Side-chain edits in a nanobody against a Cucurbita RNA polymerase subunit

The site on the target, the Cucurbita protein DNA-directed RNA polymerases II and V subunit 8A-like, posed a mixed chemical problem: a binder had to cover exposed hydrophobic side chains while accommodating the charges around them. Every structure and outcome here came from computation, and none was measured.

Target sequence: MVELLFDDIFKIERLNPDGKKFDKVTRIEAKSEKFDMFMHLDINTEIYNLKEGEKFSMALAPTLNLDGTPDTGYFLQGNRKSLADRYEYVMHGKLFRISESSGHGGKAEIDASFGGLLMMLKGDPSHCSKFELDQRLFLLIRKV

Starting nanobody sequence: EVQLVESGGGLVQAGGSLRLSCVASGITVSKSFLAWYRQPPGNERDWVATIYKSFIDYADSVKGRFTVSRDNAKNTLYLQMNSLEPEDTATYYCWDGFKFIWGQGTLVTVSS

Modelled complex:
């Protein structure tokens, strides 16, 4: 079973909190239930519709392979099970920044880019220890 | 006030090259998450390239042909576009992901 980098349930607090419009892209503001994380996340809402007050499960994973092996250009076709099969919306990207948040000390901030769509995840550093700078990762979402 | 002003667009023949500029004010490009997007006529805005410090990423459709860079002294973001194809015709926008600010765009037309 692949070891997830992060797994929690988020509740959407606001859509487009800056009031700015993007073609097909919505920036959501959400808080998580288990680890009390704060997140800004850009979503392609033409493909995946989210509303204020809704909850979703989000996982961050280093690979879609359920056995945890790295993604490669070769694998047994037809028998492969994918982590993506358990979710409704998947993005592939890279982590580009790990830092303290602009607030007071004791918070970590994890930033990743998924083809230009941003995730900013802030919270207690103890829940962010598995992340590495420049790592590739998948963001996976389903409604709950 | 944050402003991003693109320039350098124009008409170019297929196979040609063009360099776009995005002059920034109110932000420091060396500390900013910056990207190029493009909007083909009648279509949606597509991501092209991203730069943040040493992190650089490209859309598959432009990889190997386009290069994003910046000049910190001029506070300017660049997009070097080589081996242009008619499918690259679009209005190109500079974007600051941290500030949620778009430029007004510069039109690139690639003729066959």
């Amino acid at each position: 079973m692949v070891e997830l980098l992060f797994d929690d349930i988020f509740k959407i607090e606001r859509l487009n909190p800056d009031g700015k419009k993007f073609d097909k892209v919505t920036r959501i503001e959400a808080k998580s239930e288990k680890f009390d994380m704060f997140m800004h996340l850009d979503i392609n809402t033409e493909i995946y519709n989210l509303k204020e007050g809704e909850k979703f499960s989000m996982a961050l994973a280093p690979t879609l392979n359920l056995d945890g092996t790295p993604d490669t250009g070769y694998f047994l076709q037809g028998n492969r099970k994918s982590l993506a099969d358990r979710y409704e919306y998947v993005m592939h990207g890279k982590l580009f920044r790990i830092s303290e948040s602009s607030g007071h000390g004791g918070k970590a901030e994890i930033d990743a880019s998924f083809g230009g769509l941003l995730m900013m995840l802030k919270g207690d550093p103890s829940h962010c220890s598995k992340f590495e700078l420049d790592q590739r990762l998948f963001l996976l979402i389903r409604k709950v | 006030e944050v402003q991003l002003v693109e320039s350098g667009g124009g008409l170019v023949q297929a196979g040609g090259s063009l360099r776009l500029s995005c002059v920034a004010s109110g932000i420091t490009v060396s500390k900013s998450f910056l990207a190029w997007y493009r909007q083909p006529p009648g279509n949606e805005r597509d991501w092209v390239a991203t730069i943040y410090k040493s992190f650089i990423d490209y859309a598959d459709s432009v990889k190997g042909r386009f290069t994003v860079s910046r000049d910190n002294a001029k506070n300017t973001l660049y997009l070097q576009m080589n081996s242009l194809e008619p499918e690259d015709t679009a209005t190109y926008y500079c974007w600051d992901g941290f500030k949620f600010i778009w430029g007004q765009g510069t039109l690139v037309t690639v003729s066959s």

Numbering ran sequentially along each chain, without an antibody scheme. Each candidate was compared with the baseline, the best design so far. Edits always refer to the binder.

Engineered into the starting design, the CDR3 edit Gly97Trp was predicted to loosen binding greatly. The glycine backbone had hydrogen-bonded to target Arg27. The variant could not be placed reliably, perhaps because a rigid indole lacked room.

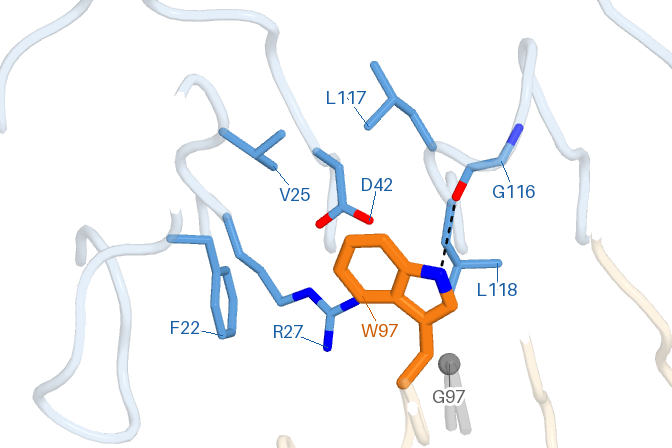
Gly97Trp near target Arg27, Gly116 and Leu118, with the old side chain gray, the new one orange and target residues blue. Each close-up shows one of several predicted models, with close polar atoms joined by dashes; the text goes by what most predictions agree on, which may be fewer bonds.

Introducing Phe98Trp in CDR3 brought a predicted decline in binding. The phenylalanine had rested against target Phe96 and Arg97. The larger ring may have fitted poorly, but the model was too uncertain to tell.

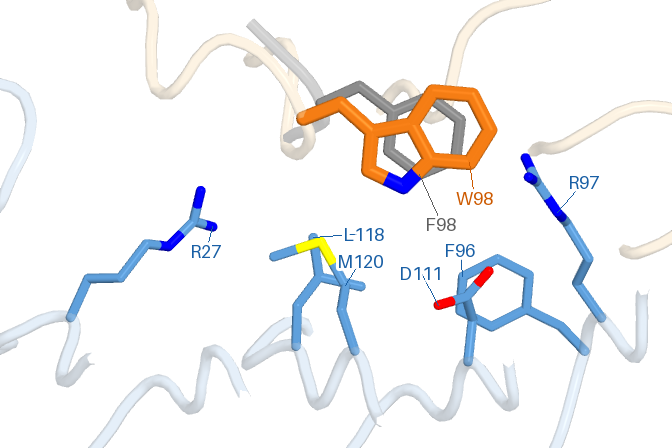
Phe98Trp near target Phe96, Arg97 and Leu118.

Following Tyr52Lys in CDR2, the nanobody was expected to bind much less tightly. Tyrosine had lain against target Phe96 and Arg97, hydrogen-bonding to the latter. No dependable pose emerged, though replacing a ring with a positive charge beside arginine was plausibly unfavorable.

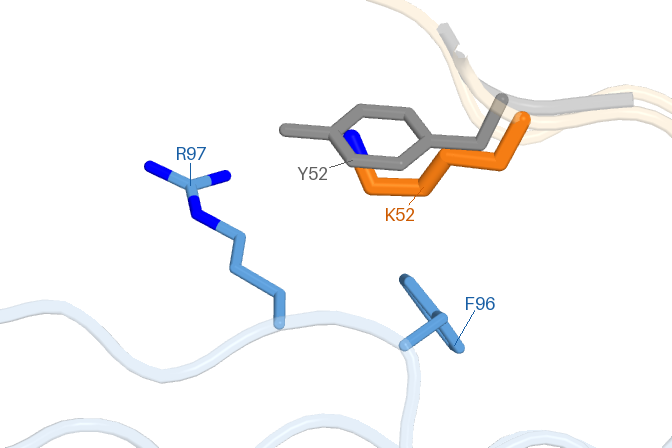
Tyr52Lys beside target Phe96 and Arg97.

Made together, Phe33Ser in CDR1 and Phe98Ser and Phe100Ser in CDR3 were predicted to weaken binding sharply. Binder Phe33 had covered target Phe96, Ser113 and Leu118; binder Phe98, target Phe96 and Arg97; and binder Phe100, target Lys20, Phe22 and Arg27. The pose became uncertain, presumably through lost hydrophobic surface.

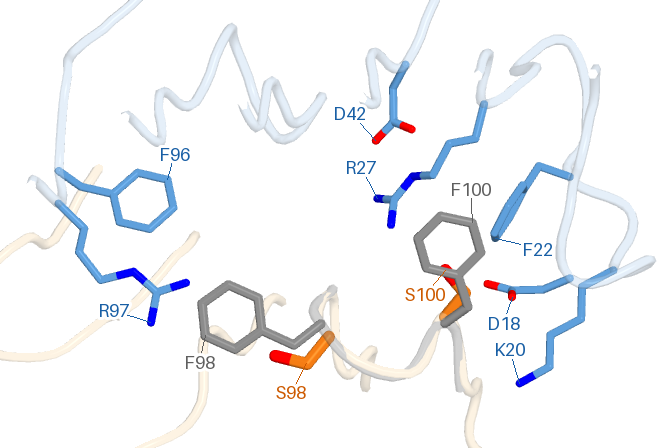
Phe100Ser and Phe98Ser, laid onto the earlier design's pose, near target Phe22, Arg27, Phe96 and Arg97.

Introducing Phe100Ser alone produced no real shift in predicted binding. Serine gave up the ring's packing and only grazed target Asp18, Lys21 and Arg27. The preceding loss therefore probably involved binder position 33, position 98 or the combination of edits.

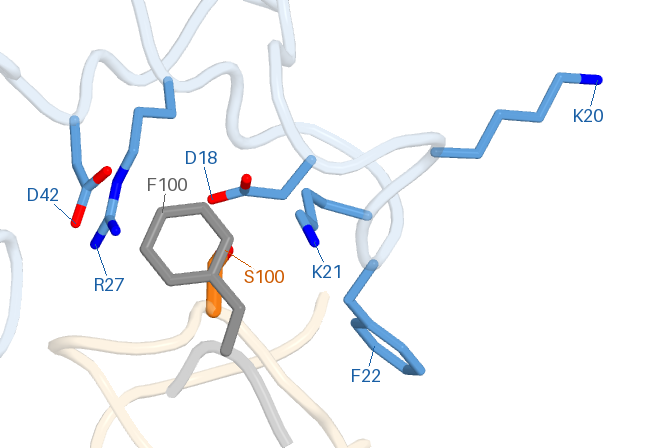
Phe100Ser near target Asp18, Lys21 and Arg27.

Following Phe100Arg, the nanobody was expected to bind about as tightly as the baseline. Arginine retained packing on target Phe22 and Arg27, adding a salt bridge to Asp18 and hydrogen bonds to Asn16 and the Lys20 backbone. Repulsion from Arg27 may have offset these gains. The starting design remained the baseline.

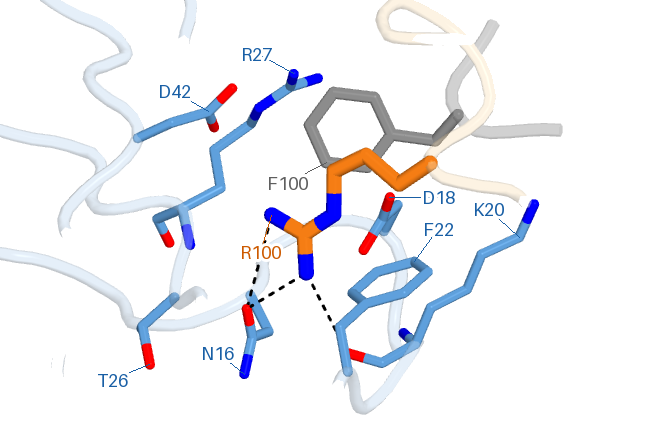
Phe100Arg among target Asn16, Asp18, Lys20, Phe22 and Arg27.

Engineered into CDR2, Thr50Ile loosened predicted binding. Threonine had only brushed target Ser113 and Gly116. The variant had no trustworthy pose, and those faint contacts did not explain the loss.

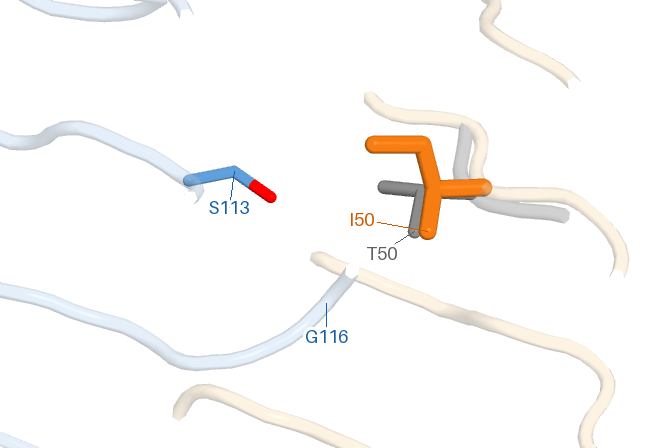
Thr50Ile near target Ser113 and Gly116.

Introducing Phe55Ile in CDR2 gave a predicted improvement in binding. Isoleucine kept the contacts with target Lys94 and Phe96 but exchanged Ser113 for Leu133 and Asp134. A compact, branched hydrophobe apparently suited this patch better than a flat ring. This candidate became the baseline.

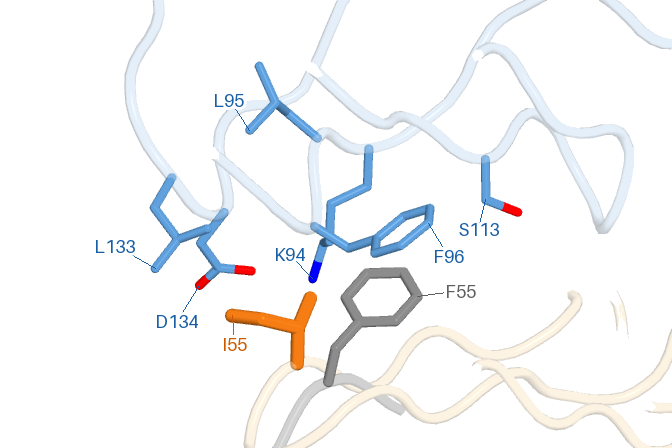
Phe55Ile among target Lys94, Phe96, Ser113, Leu133 and Asp134.

Following Phe100Trp, the nanobody was expected to bind more tightly. In the current baseline, phenylalanine touched target Lys20, Lys21 and Arg27; tryptophan also reached Phe22, Val25 and Asp42. This broader packing seemingly outweighed the contacts that framework Tyr37 and Trp47 lost with target Gly116. The edit was carried forward.

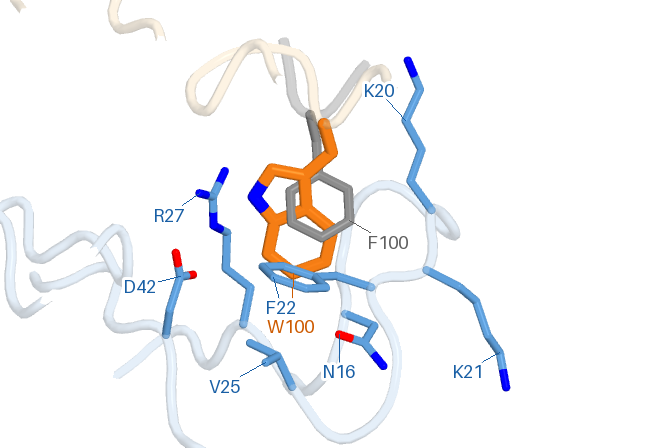
Phe100Trp among target Lys20, Lys21, Phe22, Val25, Arg27 and Asp42.

Engineered together into the baseline, Tyr52Phe in CDR2 and Trp95His and Phe98Lys in CDR3 tightened predicted binding. Binder Phe52 still lay against target Phe96 and Arg97, without the hydrogen bond. Binder His95 merely skimmed target Phe22, whereas tryptophan had pressed against Phe22 and Gly116. Binder Lys98 left target Phe96, kept Leu118 and made a backbone hydrogen bond to Arg27, although its charge lay near Arg97. Framework Arg45 gained a salt bridge to target Asp23. No single edit could be credited, and all were retained.

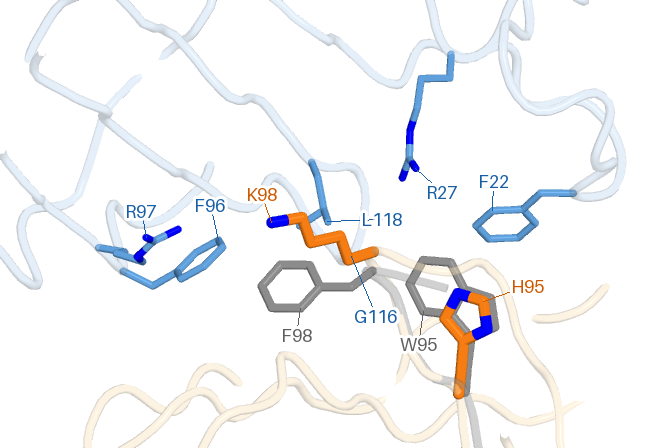
Phe98Lys and Trp95His near target Phe22, Arg27, Phe96, Arg97 and Leu118.

Introducing Ile55Gln caused a steep decline in predicted binding. Glutamine still touched target Phe96 and Leu133 but lost Lys94 and Asp134. Its polar amide probably made a poor substitute for isoleucine's hydrocarbon.

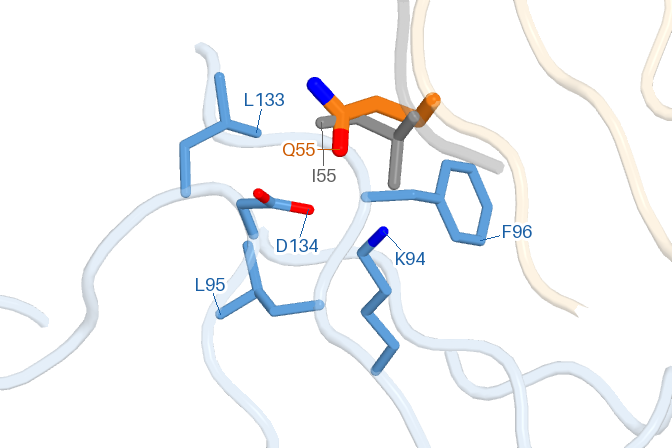
Ile55Gln near target Lys94, Phe96, Leu133 and Asp134.

Following Trp100Gln, the nanobody was expected to bind less tightly. Of the broad target surface under the indole, which by now included Thr26, glutamine kept only Lys20 and Arg27. Framework Tyr37 also lost target Phe22. The result again suggested that tryptophan's advantage lay in its breadth.

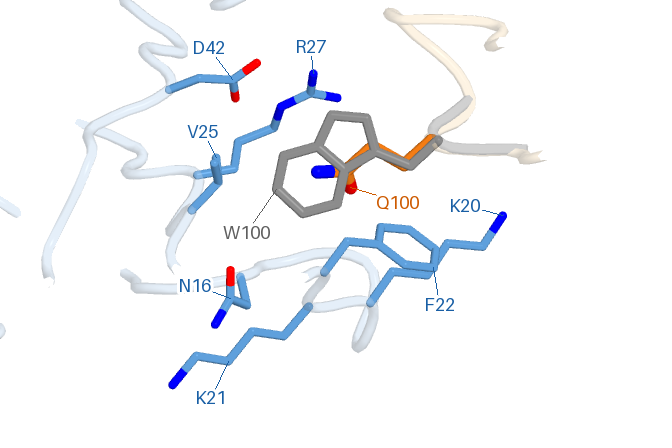
Trp100Gln near target Lys20, Phe22, Val25, Arg27 and Asp42.

Engineered into the baseline, Gly97Gln roughly preserved predicted binding. Glutamine kept the backbone bond to target Arg27, hydrogen-bonded to Ser113 and the Gly116 backbone, and leaned on Gly116 and Leu118. Binder Phe33 traded target Ser113 for Asp111, while binder Tyr37 and Thr50 gained contacts. A flexible side chain apparently fitted where tryptophan had not, but the extra contacts brought no clear benefit, and glycine stayed.

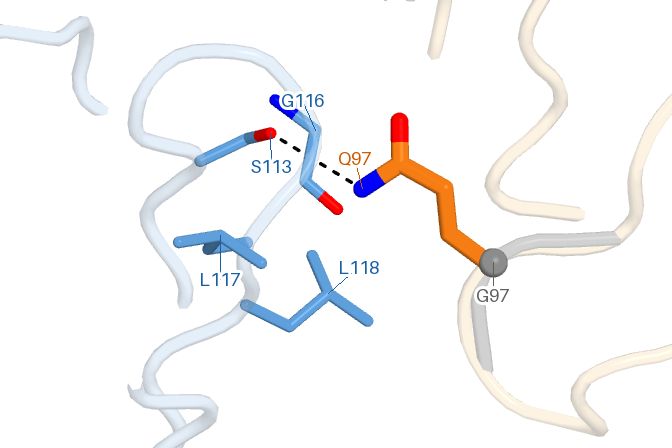
Gly97Gln near target Ser113, Gly116 and Leu118.

Introducing the reversion Ile55Phe brought a large predicted decline in binding. The ring again touched target Ser113 in place of Leu133 and Asp134. Backbone hydrogen bonds from binder Ile56 to target Lys94 and from binder Lys99 to target Lys20 vanished, suggesting that the ring disturbed the wider fit.

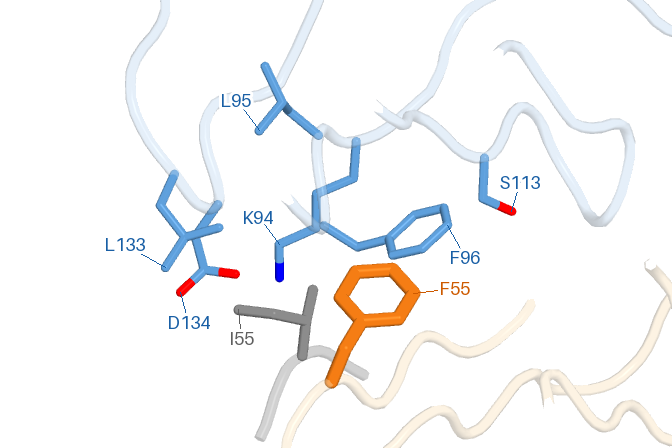
Ile55Phe among target Lys94, Phe96, Ser113, Leu133 and Asp134.

Following Ile101Trp in CDR3, the nanobody was expected to bind far less tightly. Isoleucine had lightly touched target Lys20, whereas tryptophan found no consistent partner. The salt bridge between binder Arg45 and target Asp23 disappeared, so the damage may have been indirect.

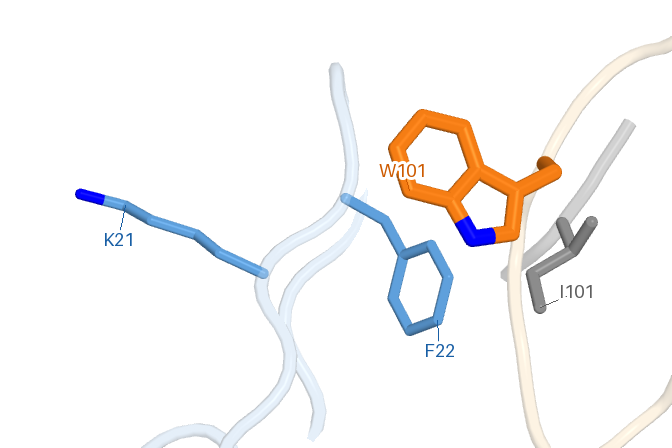
Ile101Trp near target Lys21 and Phe22, with the old binder laid onto the new pose.

The best design carried Tyr52Phe, Phe55Ile, Trp95His, Phe98Lys and Phe100Trp. It was predicted to bind far better than the starting nanobody, with a confidently modelled interface.

Final sequence: EVQLVESGGGLVQAGGSLRLSCVASGITVSKSFLAWYRQPPGNERDWVATIFKSIIDYADSVKGRFTVSRDNAKNTLYLQMNSLEPEDTATYYCHDGKKWIWGQGTLVTVSS

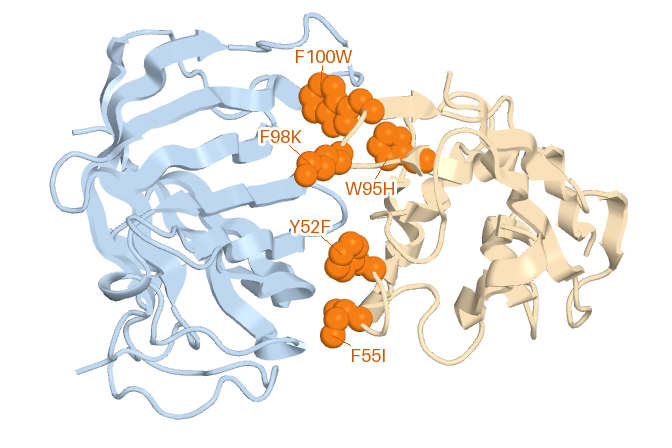
The final complex, with the target pale blue, the binder pale orange and side chains differing from the start as orange spheres.

Overall, the predictions favored hydrophobic cover over two target regions. Around Phe96, that meant phenylalanines at binder positions 33 and 52 and, most clearly, isoleucine at 55 reaching toward target Leu133. Around target Phe22 and Arg27, it meant a broad tryptophan at binder position 100, with framework Tyr37 and Trp102 also against Phe22. Backbone hydrogen bonds from binder residues 56 and 97 to 99 accompanied this packing, as did salt bridges from binder Glu44, Arg45 and Asp57 to target Lys24, Asp23 and Arg136, respectively. The predictions disfavored tryptophan at binder positions 97, 98 and 101, isoleucine at 50, lysine at 52, phenylalanine or glutamine at 55, and glutamine in place of the tryptophan at 100. Extra polar contacts at 97 or 100 offered no clear predicted gain.